# Shaping a minibinder against a BrnT family toxin

The target was a bacterial BrnT family toxin.

Target sequence: MSVPTTPEFEWDATKARENLKKHGVAFEEALTVFADPLARIFDDPDHSENEQRELIVGHSAQQRLLVVSFTERQPRTRIISAREATTLERRDYEENGPKTTA

Starting binder sequence: MSKSKIEEYKKEFKEFAEAIRKAIEADDVEEYLRLRKEEHKLFLEFLKELDEDDREVVREILGIIAQEAIAGQRKFKRDLLQ

Predicted complex (target, then binder):
């Protein structure tokens, strides 16, 4: 019996291209934020229509602090937008991050 | 990277995902964090060994990682953010 590879990322190709032009962030880089063990997930208050959006804030594999908007559409995770954190968001992230004493 | 090495990595990440899921089910935030940090270390090692032709593998592995990362963040949100 094979184990399903259900968790997949998806996105609108047009929005990915627009995001790269506008914000300088490829969605492929945005995905790597999910590997950051210190990343934090928040409700996205700008969910206006018929889907619940969330934000994940954390460092990409290229070591940029990103804010990535996503929604879960089981079994997939849809990437909606991605950008670098602002100076204020970076300060908040650094002051309120999880404490790990290993 | 060879196909057999890629399959070894996929197996390791699936094993991490199972162990992390168990830590979440057990309400064990310390074990969850320990495992996530080890998983991340392996992920960075994997990226250093990966060839440009294997980008699709990264997306697949990140999907495995994200499943439990989202669940863990939701489960432990108040315990982690102090």
């Amino acid at each position: 019996m094979s184990v399903p590879t259900t968790p997949e990322f998806e996105w609108d190709a047009t929005k990915a291209r627009e995001n790269l032009k506008k914000h300088g962030v490829a969605f492929e880089e945005a995905l790597t934020v999910f590997a950051d063990p210190l990343a934090r997930i928040f409700d996205d208050p700008d969910h206006s229509e018929n889907e619940q959006r969330e934000l994940i804030v954390g460092h990409s594999a290229q070591q940029r602090l990103l804010v990535v908007s996503f929604t879960e559409r089981q079994p997939r995770t849809r990437i909606i937008s991605a950008r670098e954190a602002t100076t204020l968001e970076r300060r908040d992230y650094e002051e309120n991050g999880p404490k790990t004493t290993a | 990277m060879s196909k057999s090495k890629i399959e070894e990595y996929k197996k390791e990440f699936k094993e991490f995902a199972e162990a992390i899921r168990k830590a979440i089910e057990a309400d064990d935030v310390e074990e969850y964090l320990r495992l996530r940090k080890e998983e991340h270390k392996l992920f960075l090692e994997f990226l250093k060994e990966l060839d440009e032709d294997d980008r699709e593998v990264v997306r697949e592995i990140l999907g495995i990682i994200a499943q439990e990362a989202i669940a863990g963040q939701r489960k432990f949100k108040r315990d982690l953010l102090q």

All structures and binding effects here were computed, and experiments might show something different.

## The contacts around target P37 to D43

The first variant, K37F/Q73L/L81N, raised predicted affinity over the starting design. On binder helix 2, F37 covered target P37, as the lysine had, and also reached target L38. On helix 3, L73 stayed against target I41 but gave up glutamine's hydrogen bond to the target A39 backbone. In the tail, N81 gained a bond to the target I41 backbone, while binder K77 paired with target D43. Any of these could have helped, and all three replacements were carried forward.

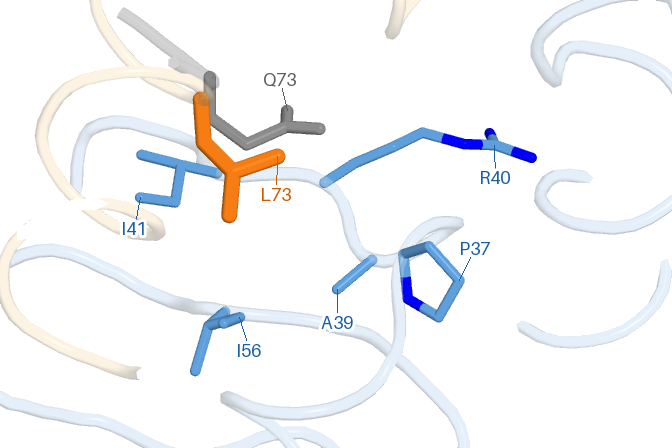
Q73L near target A39, R40 and I41, with the old side chain gray, the new one orange and target residues blue. In every panel, a dashed line is a polar contact in that particular model; the discussion ignores those that don't recur across predictions.

With R21M/Q67D/K77M, predicted affinity fell. Position 21 on helix 1 stayed out of the interface, and D67 on helix 3 still met target P7. M77, however, left target I41 and D43 for target L38 and P98, and binder N81 lost its backbone bond. Breaking the salt bridge to target D43 was a plausible cost.

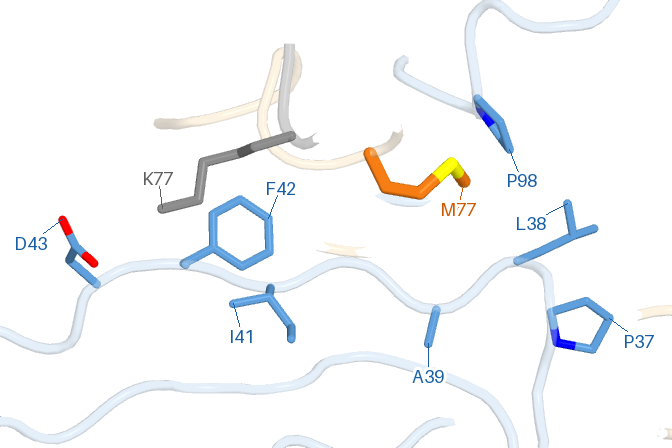
K77M with target L38, I41, D43 and P98.

## Helix 3 and the target's N-terminal strand and helix

The calculation favored L33M/V58F/G63A, which became the best design so far. Each replacement put nonpolar surface where contact had been marginal or absent. M33 on helix 2 settled against target P37; on helix 3, F58 reached target T32 and A63 lay against target P7, E8 and F9. Binder R59 traded a backbone bond to target F9 for a salt bridge with target E28. Alanine may also have steadied the helix better than glycine.

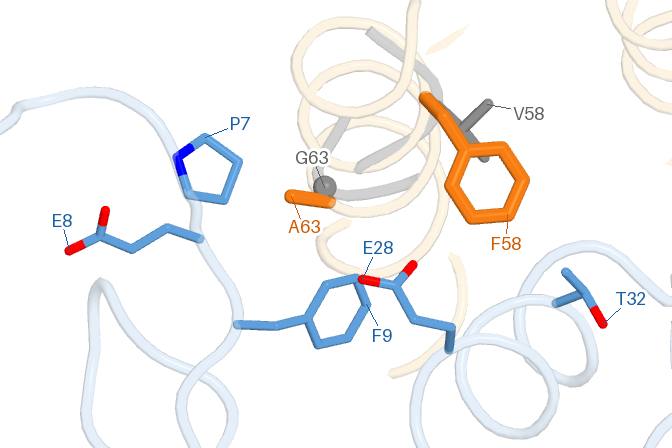
G63A and V58F with target P7, E8, F9 and T32.

L50A/F58V/K77R left predicted affinity about level and was not kept. Loop position 50 had no lasting contact either way, V58 let go of target T32, and R77 preserved the salt bridge to target D43. This suggested that the ring at 58 was dispensable.

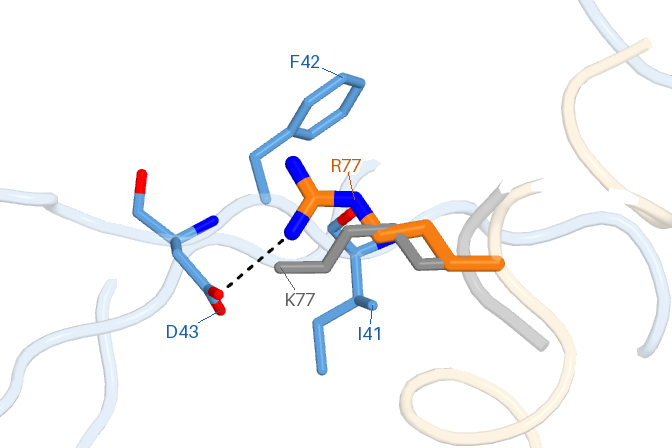
K77R beside target I41, F42 and D43.

The calculation was indifferent to L47Y/R55Q/A63Y. Y47 on helix 2 leaned on target A61, while Q55 on helix 3 only grazed target E28, like the arginine before it. Y63 kept alanine's partners and bonded to the target P75 backbone, but binder R74 lost its pairing with target E72. Gains and losses may have cancelled.

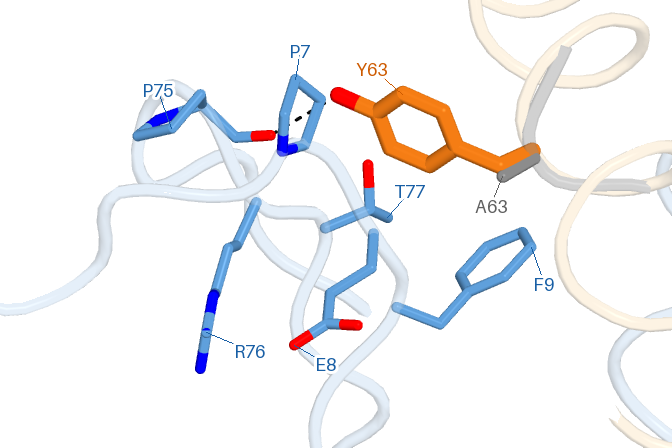
A63Y among target P7, E8, F9 and P75.

## The middle of helix 3, over target F34 and A35

Predicted affinity fell steeply with I65V/A69L/N81Y. V65 still met target A35, and Y81 retained asparagine's contacts. L69 now pressed on target F34, which alanine had only skimmed, and binder R36 lost its bond to that residue's backbone. Binder L62 and A63 also shed contacts, as though the leucine were propping the helix away from the target.

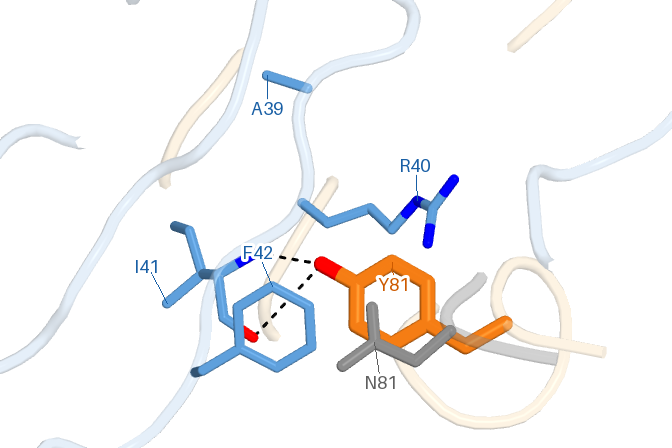
N81Y beside target R40, I41 and F42.

M33K/F58N/A69L was also strongly disfavored. The polar K33 and N58 no longer held target P37 and T32, respectively, and L69 again bore on target F34. Since removing the ring at 58 had been tolerated earlier, suspicion fell more on the replacements at 33 and 69.

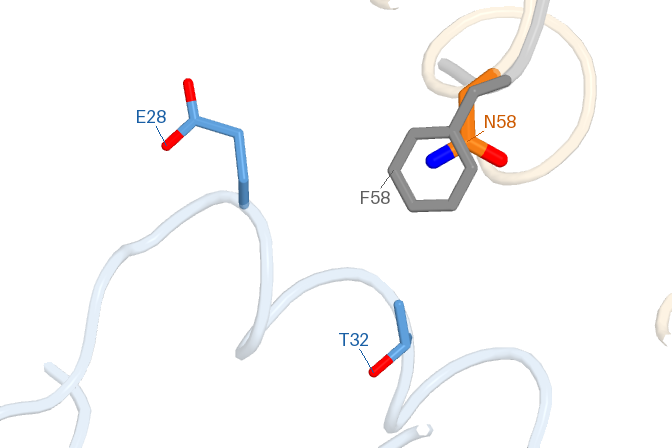
F58N near target E28 and T32.

A69L/L73I/K77R brought another large fall in predicted affinity. I73 kept leucine's contact with target I41, and R77 paired with target E54 as well as D43. With L69 against target F34, binder R36 again lost its backbone bond. A69L was never tested alone, but its recurrence in these large losses suggested too little room for leucine.

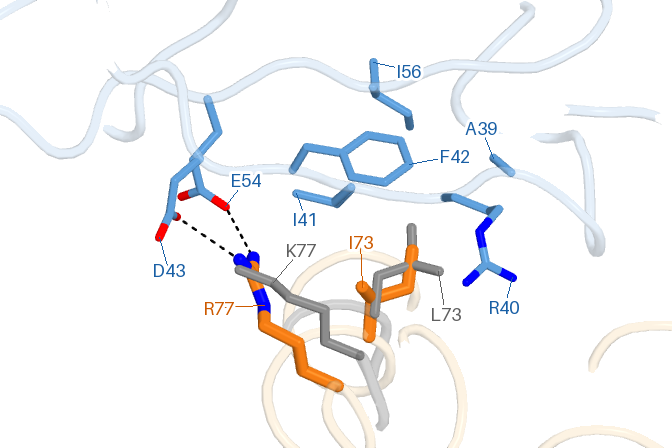
K77R and L73I with target I41, D43 and E54.

The calculation heavily disfavored I65T/I70L/R74K. L70 still lay on target F34 and F70, and K74 kept the salt bridges to target E54 and E72. The smaller, more polar T65 came off target A35, while binder A63 and A66 lost target F9 and F34, respectively. Looser packing along the helix seemed a likely cause, though no single replacement could be blamed.

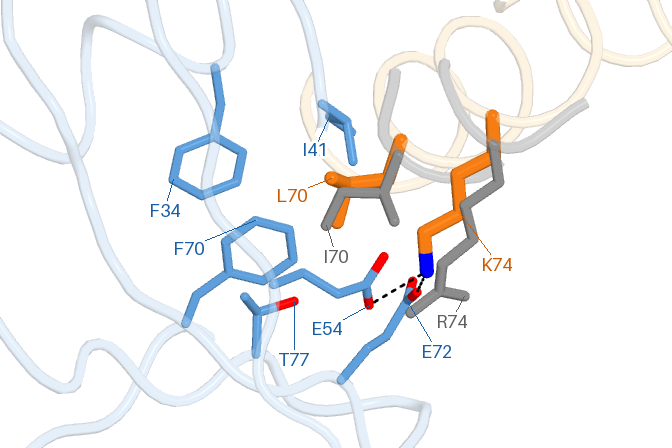
I70L and R74K with target F34, E54, F70 and E72.

## The charged flanks and the patch at target L31

V29L/F58A/K77R made no appreciable difference to predicted affinity. Position 29 on helix 2 stayed clear of the target, A58 lost target T32, and R77 held target I41 and D43 while adding target F42. Once more, a small residue at 58 and arginine at 77 appeared acceptable.

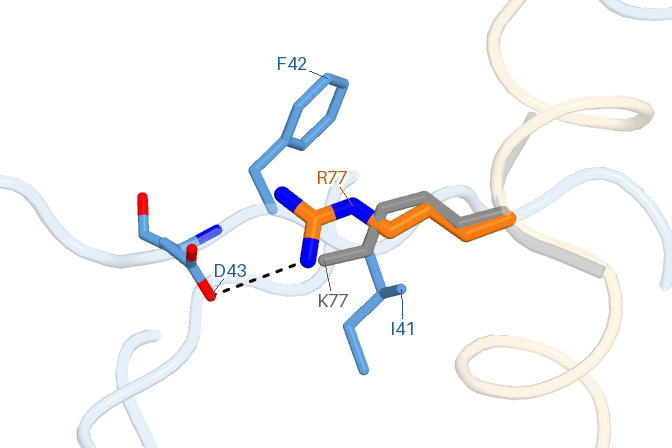
K77R alongside target I41, F42 and D43.

For R36E/L62Q/R74Y, predicted affinity fell sharply. The binder could not be placed reliably, so its new contacts were unknown. Previously, R36 had bonded to the target F34 backbone, L62 had covered target L31 and T32, and R74 had paired with target E54 and E72. Glutamate cannot donate arginine's hydrogen bond and tyrosine lacks its charge, so both anchors may have gone together.

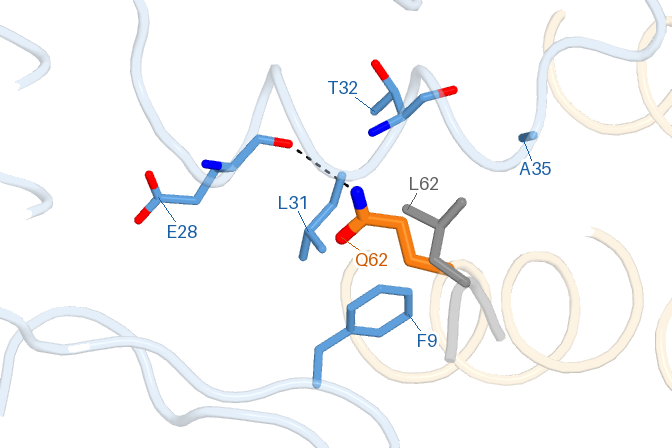
L62Q near target F9, L31 and T32.

R59I/L62G/K77R came out about even with the best design so far. On helix 3, I59 gave up arginine's salt bridge to target E28 and most of its contact with target W11, and G62 merely brushed target F9 and L31. Neighbours may have compensated, since binder R55 took over target E28 and binder F58 reached target L31. R77 stayed paired with target D43.

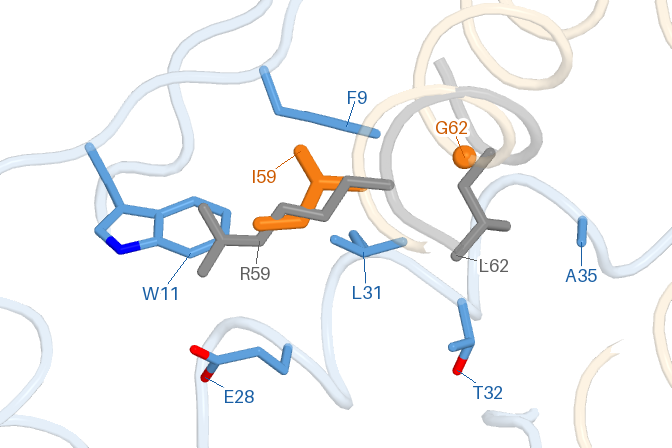
R59I and L62G with target F9, W11, E28 and L31.

## The surface around target F9

A63Y/A66W/K77Y lowered predicted affinity. In the middle of helix 3, W66 extended beyond alanine's partners, target F9 and F34, to target I41, I56 and F70, and hydrogen-bonded to target E72 and T77. Yet Y63 lost target P7, and Y77 forfeited the salt bridge to target D43. The missing charge, or strain from fitting the large rings, may have outweighed the added contact.

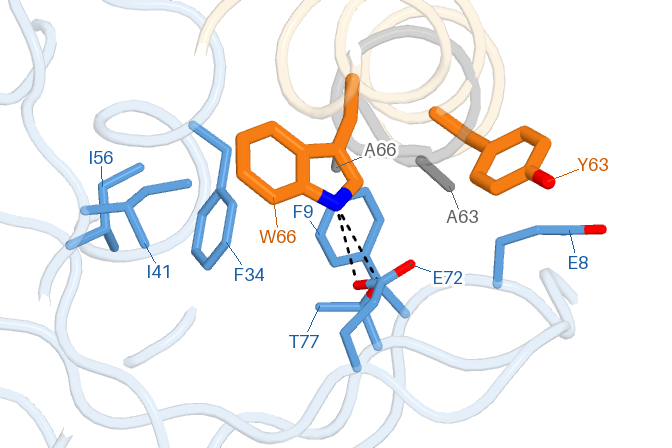
A66W and A63Y among target F9, F34, I41, E72 and T77.

Predicted affinity held steady with R59I/Q67E/D79E. I59 rested on target F9 and L31 instead of target W11 and E28, and binder R55 again picked up the vacated salt bridge. E67 still met target P7, and position 79, late in helix 3, remained outside the interface.

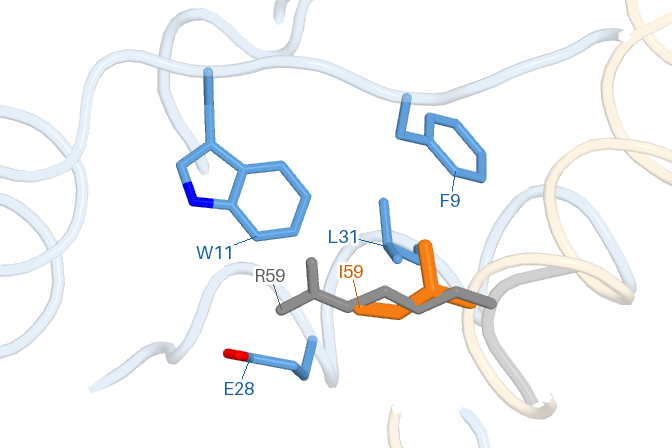
R59I beside target F9, W11, E28 and L31.

## The target's sheet and adjoining loop

H40I/R74K/N81E was strongly disfavored by the calculation, and no dependable model of the complex emerged. H40 on helix 2 had bonded to the target A35 backbone, which an isoleucine side chain cannot do. N81 had bonded to the target I41 backbone, and R74 had bridged target E54 and E72. Disturbing these polar contacts together was a possible explanation.

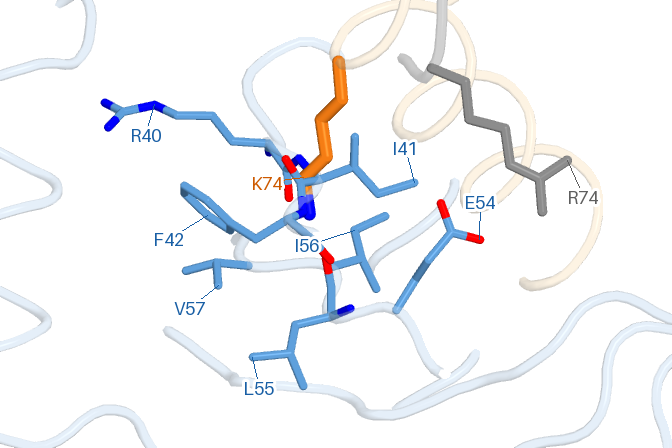
R74K laid onto the earlier design's pose, near target I41, E54 and I56.

A large fall in predicted affinity followed M33V/L62I/I70F. V33 lost target P37, whereas I62 retained leucine's partners. The binder's new F70 kept target F34 and F70 and added target F9, I41 and T77, but binder A63 came away from target P7, E8 and F9. The bulkier ring may have levered that part of the helix outward.

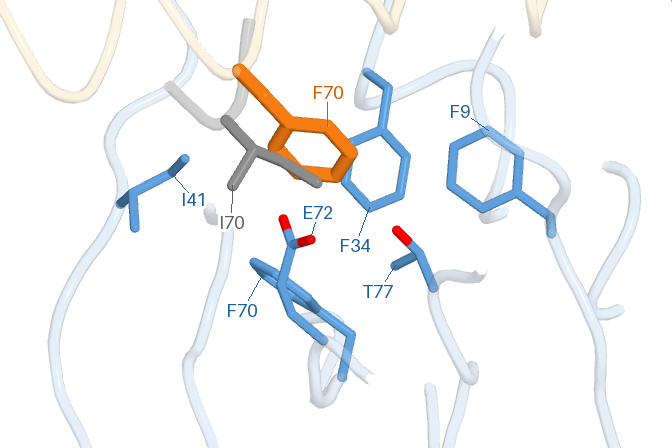
I70F among target F9, F34, I41, F70 and T77.

With F37W/R59Y/L73Y, predicted affinity went down. W37 reproduced phenylalanine's contacts, Y59 exchanged the salt bridge to target E28 for a hydrogen bond, and Y73 reached the backbone of target F34 and D36. Meanwhile binder A63 and Q67 lost target P7, and binder I70 lost target F70, so the tyrosines may have shifted the helix at the expense of existing packing.

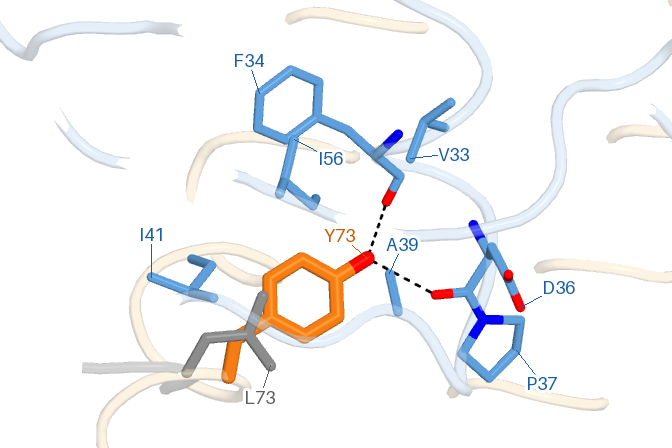
L73Y with target F34, D36, A39, I41 and I56.

## The whole interface

The best design overall combined K37F/Q73L/L81N with L33M/V58F/G63A. Its predicted affinity was far above that of the start, and its interface was modelled with confidence.

Final binder sequence: MSKSKIEEYKKEFKEFAEAIRKAIEADDVEEYMRLRFEEHKLFLEFLKELDEDDREVFREILAIIAQEAIAGLRKFKRDLNQ

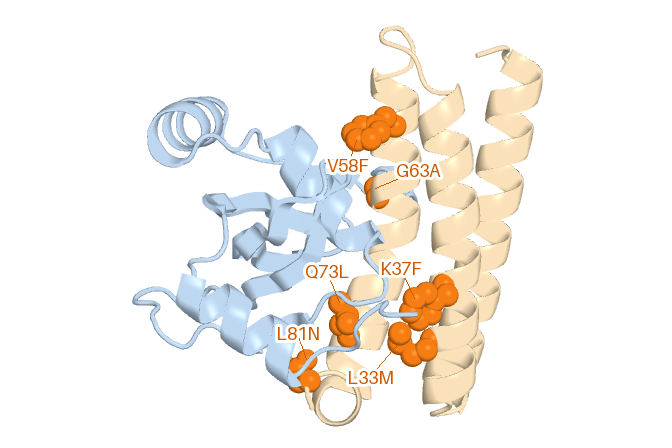
The final complex, with the target pale blue, the binder pale orange and side chains that differ from the start as orange spheres.

The predictions favored a closely seated helix 3, with alanines at binder positions 63, 66 and 69 facing target F9 and F34, isoleucines at 65 and 70, and leucine at 73 against target I41. On helix 2, they favored nonpolar M33 and F37 around target P37, with binder R36 and H40 bonding to the neighbouring target backbone. At the binder's C-terminal end, they favored arginine at 74 for target E54 and E72, lysine or arginine at 77 for target D43, and N81 bonded to the target I41 backbone. Binder positions 58 and 59 were more forgiving, and tyrosine at 63 and glycine at 62 were each tolerated in one combination.

Because replacements always came in groups, these preferences remained inferences. The predictions argued most consistently against leucine at 69, against even conservative changes at 65, 70 and 74, and against removing the charge at 77. Large aromatics at 66, 70 or 73 touched more of the target, but appeared only in variants whose predicted affinity fell.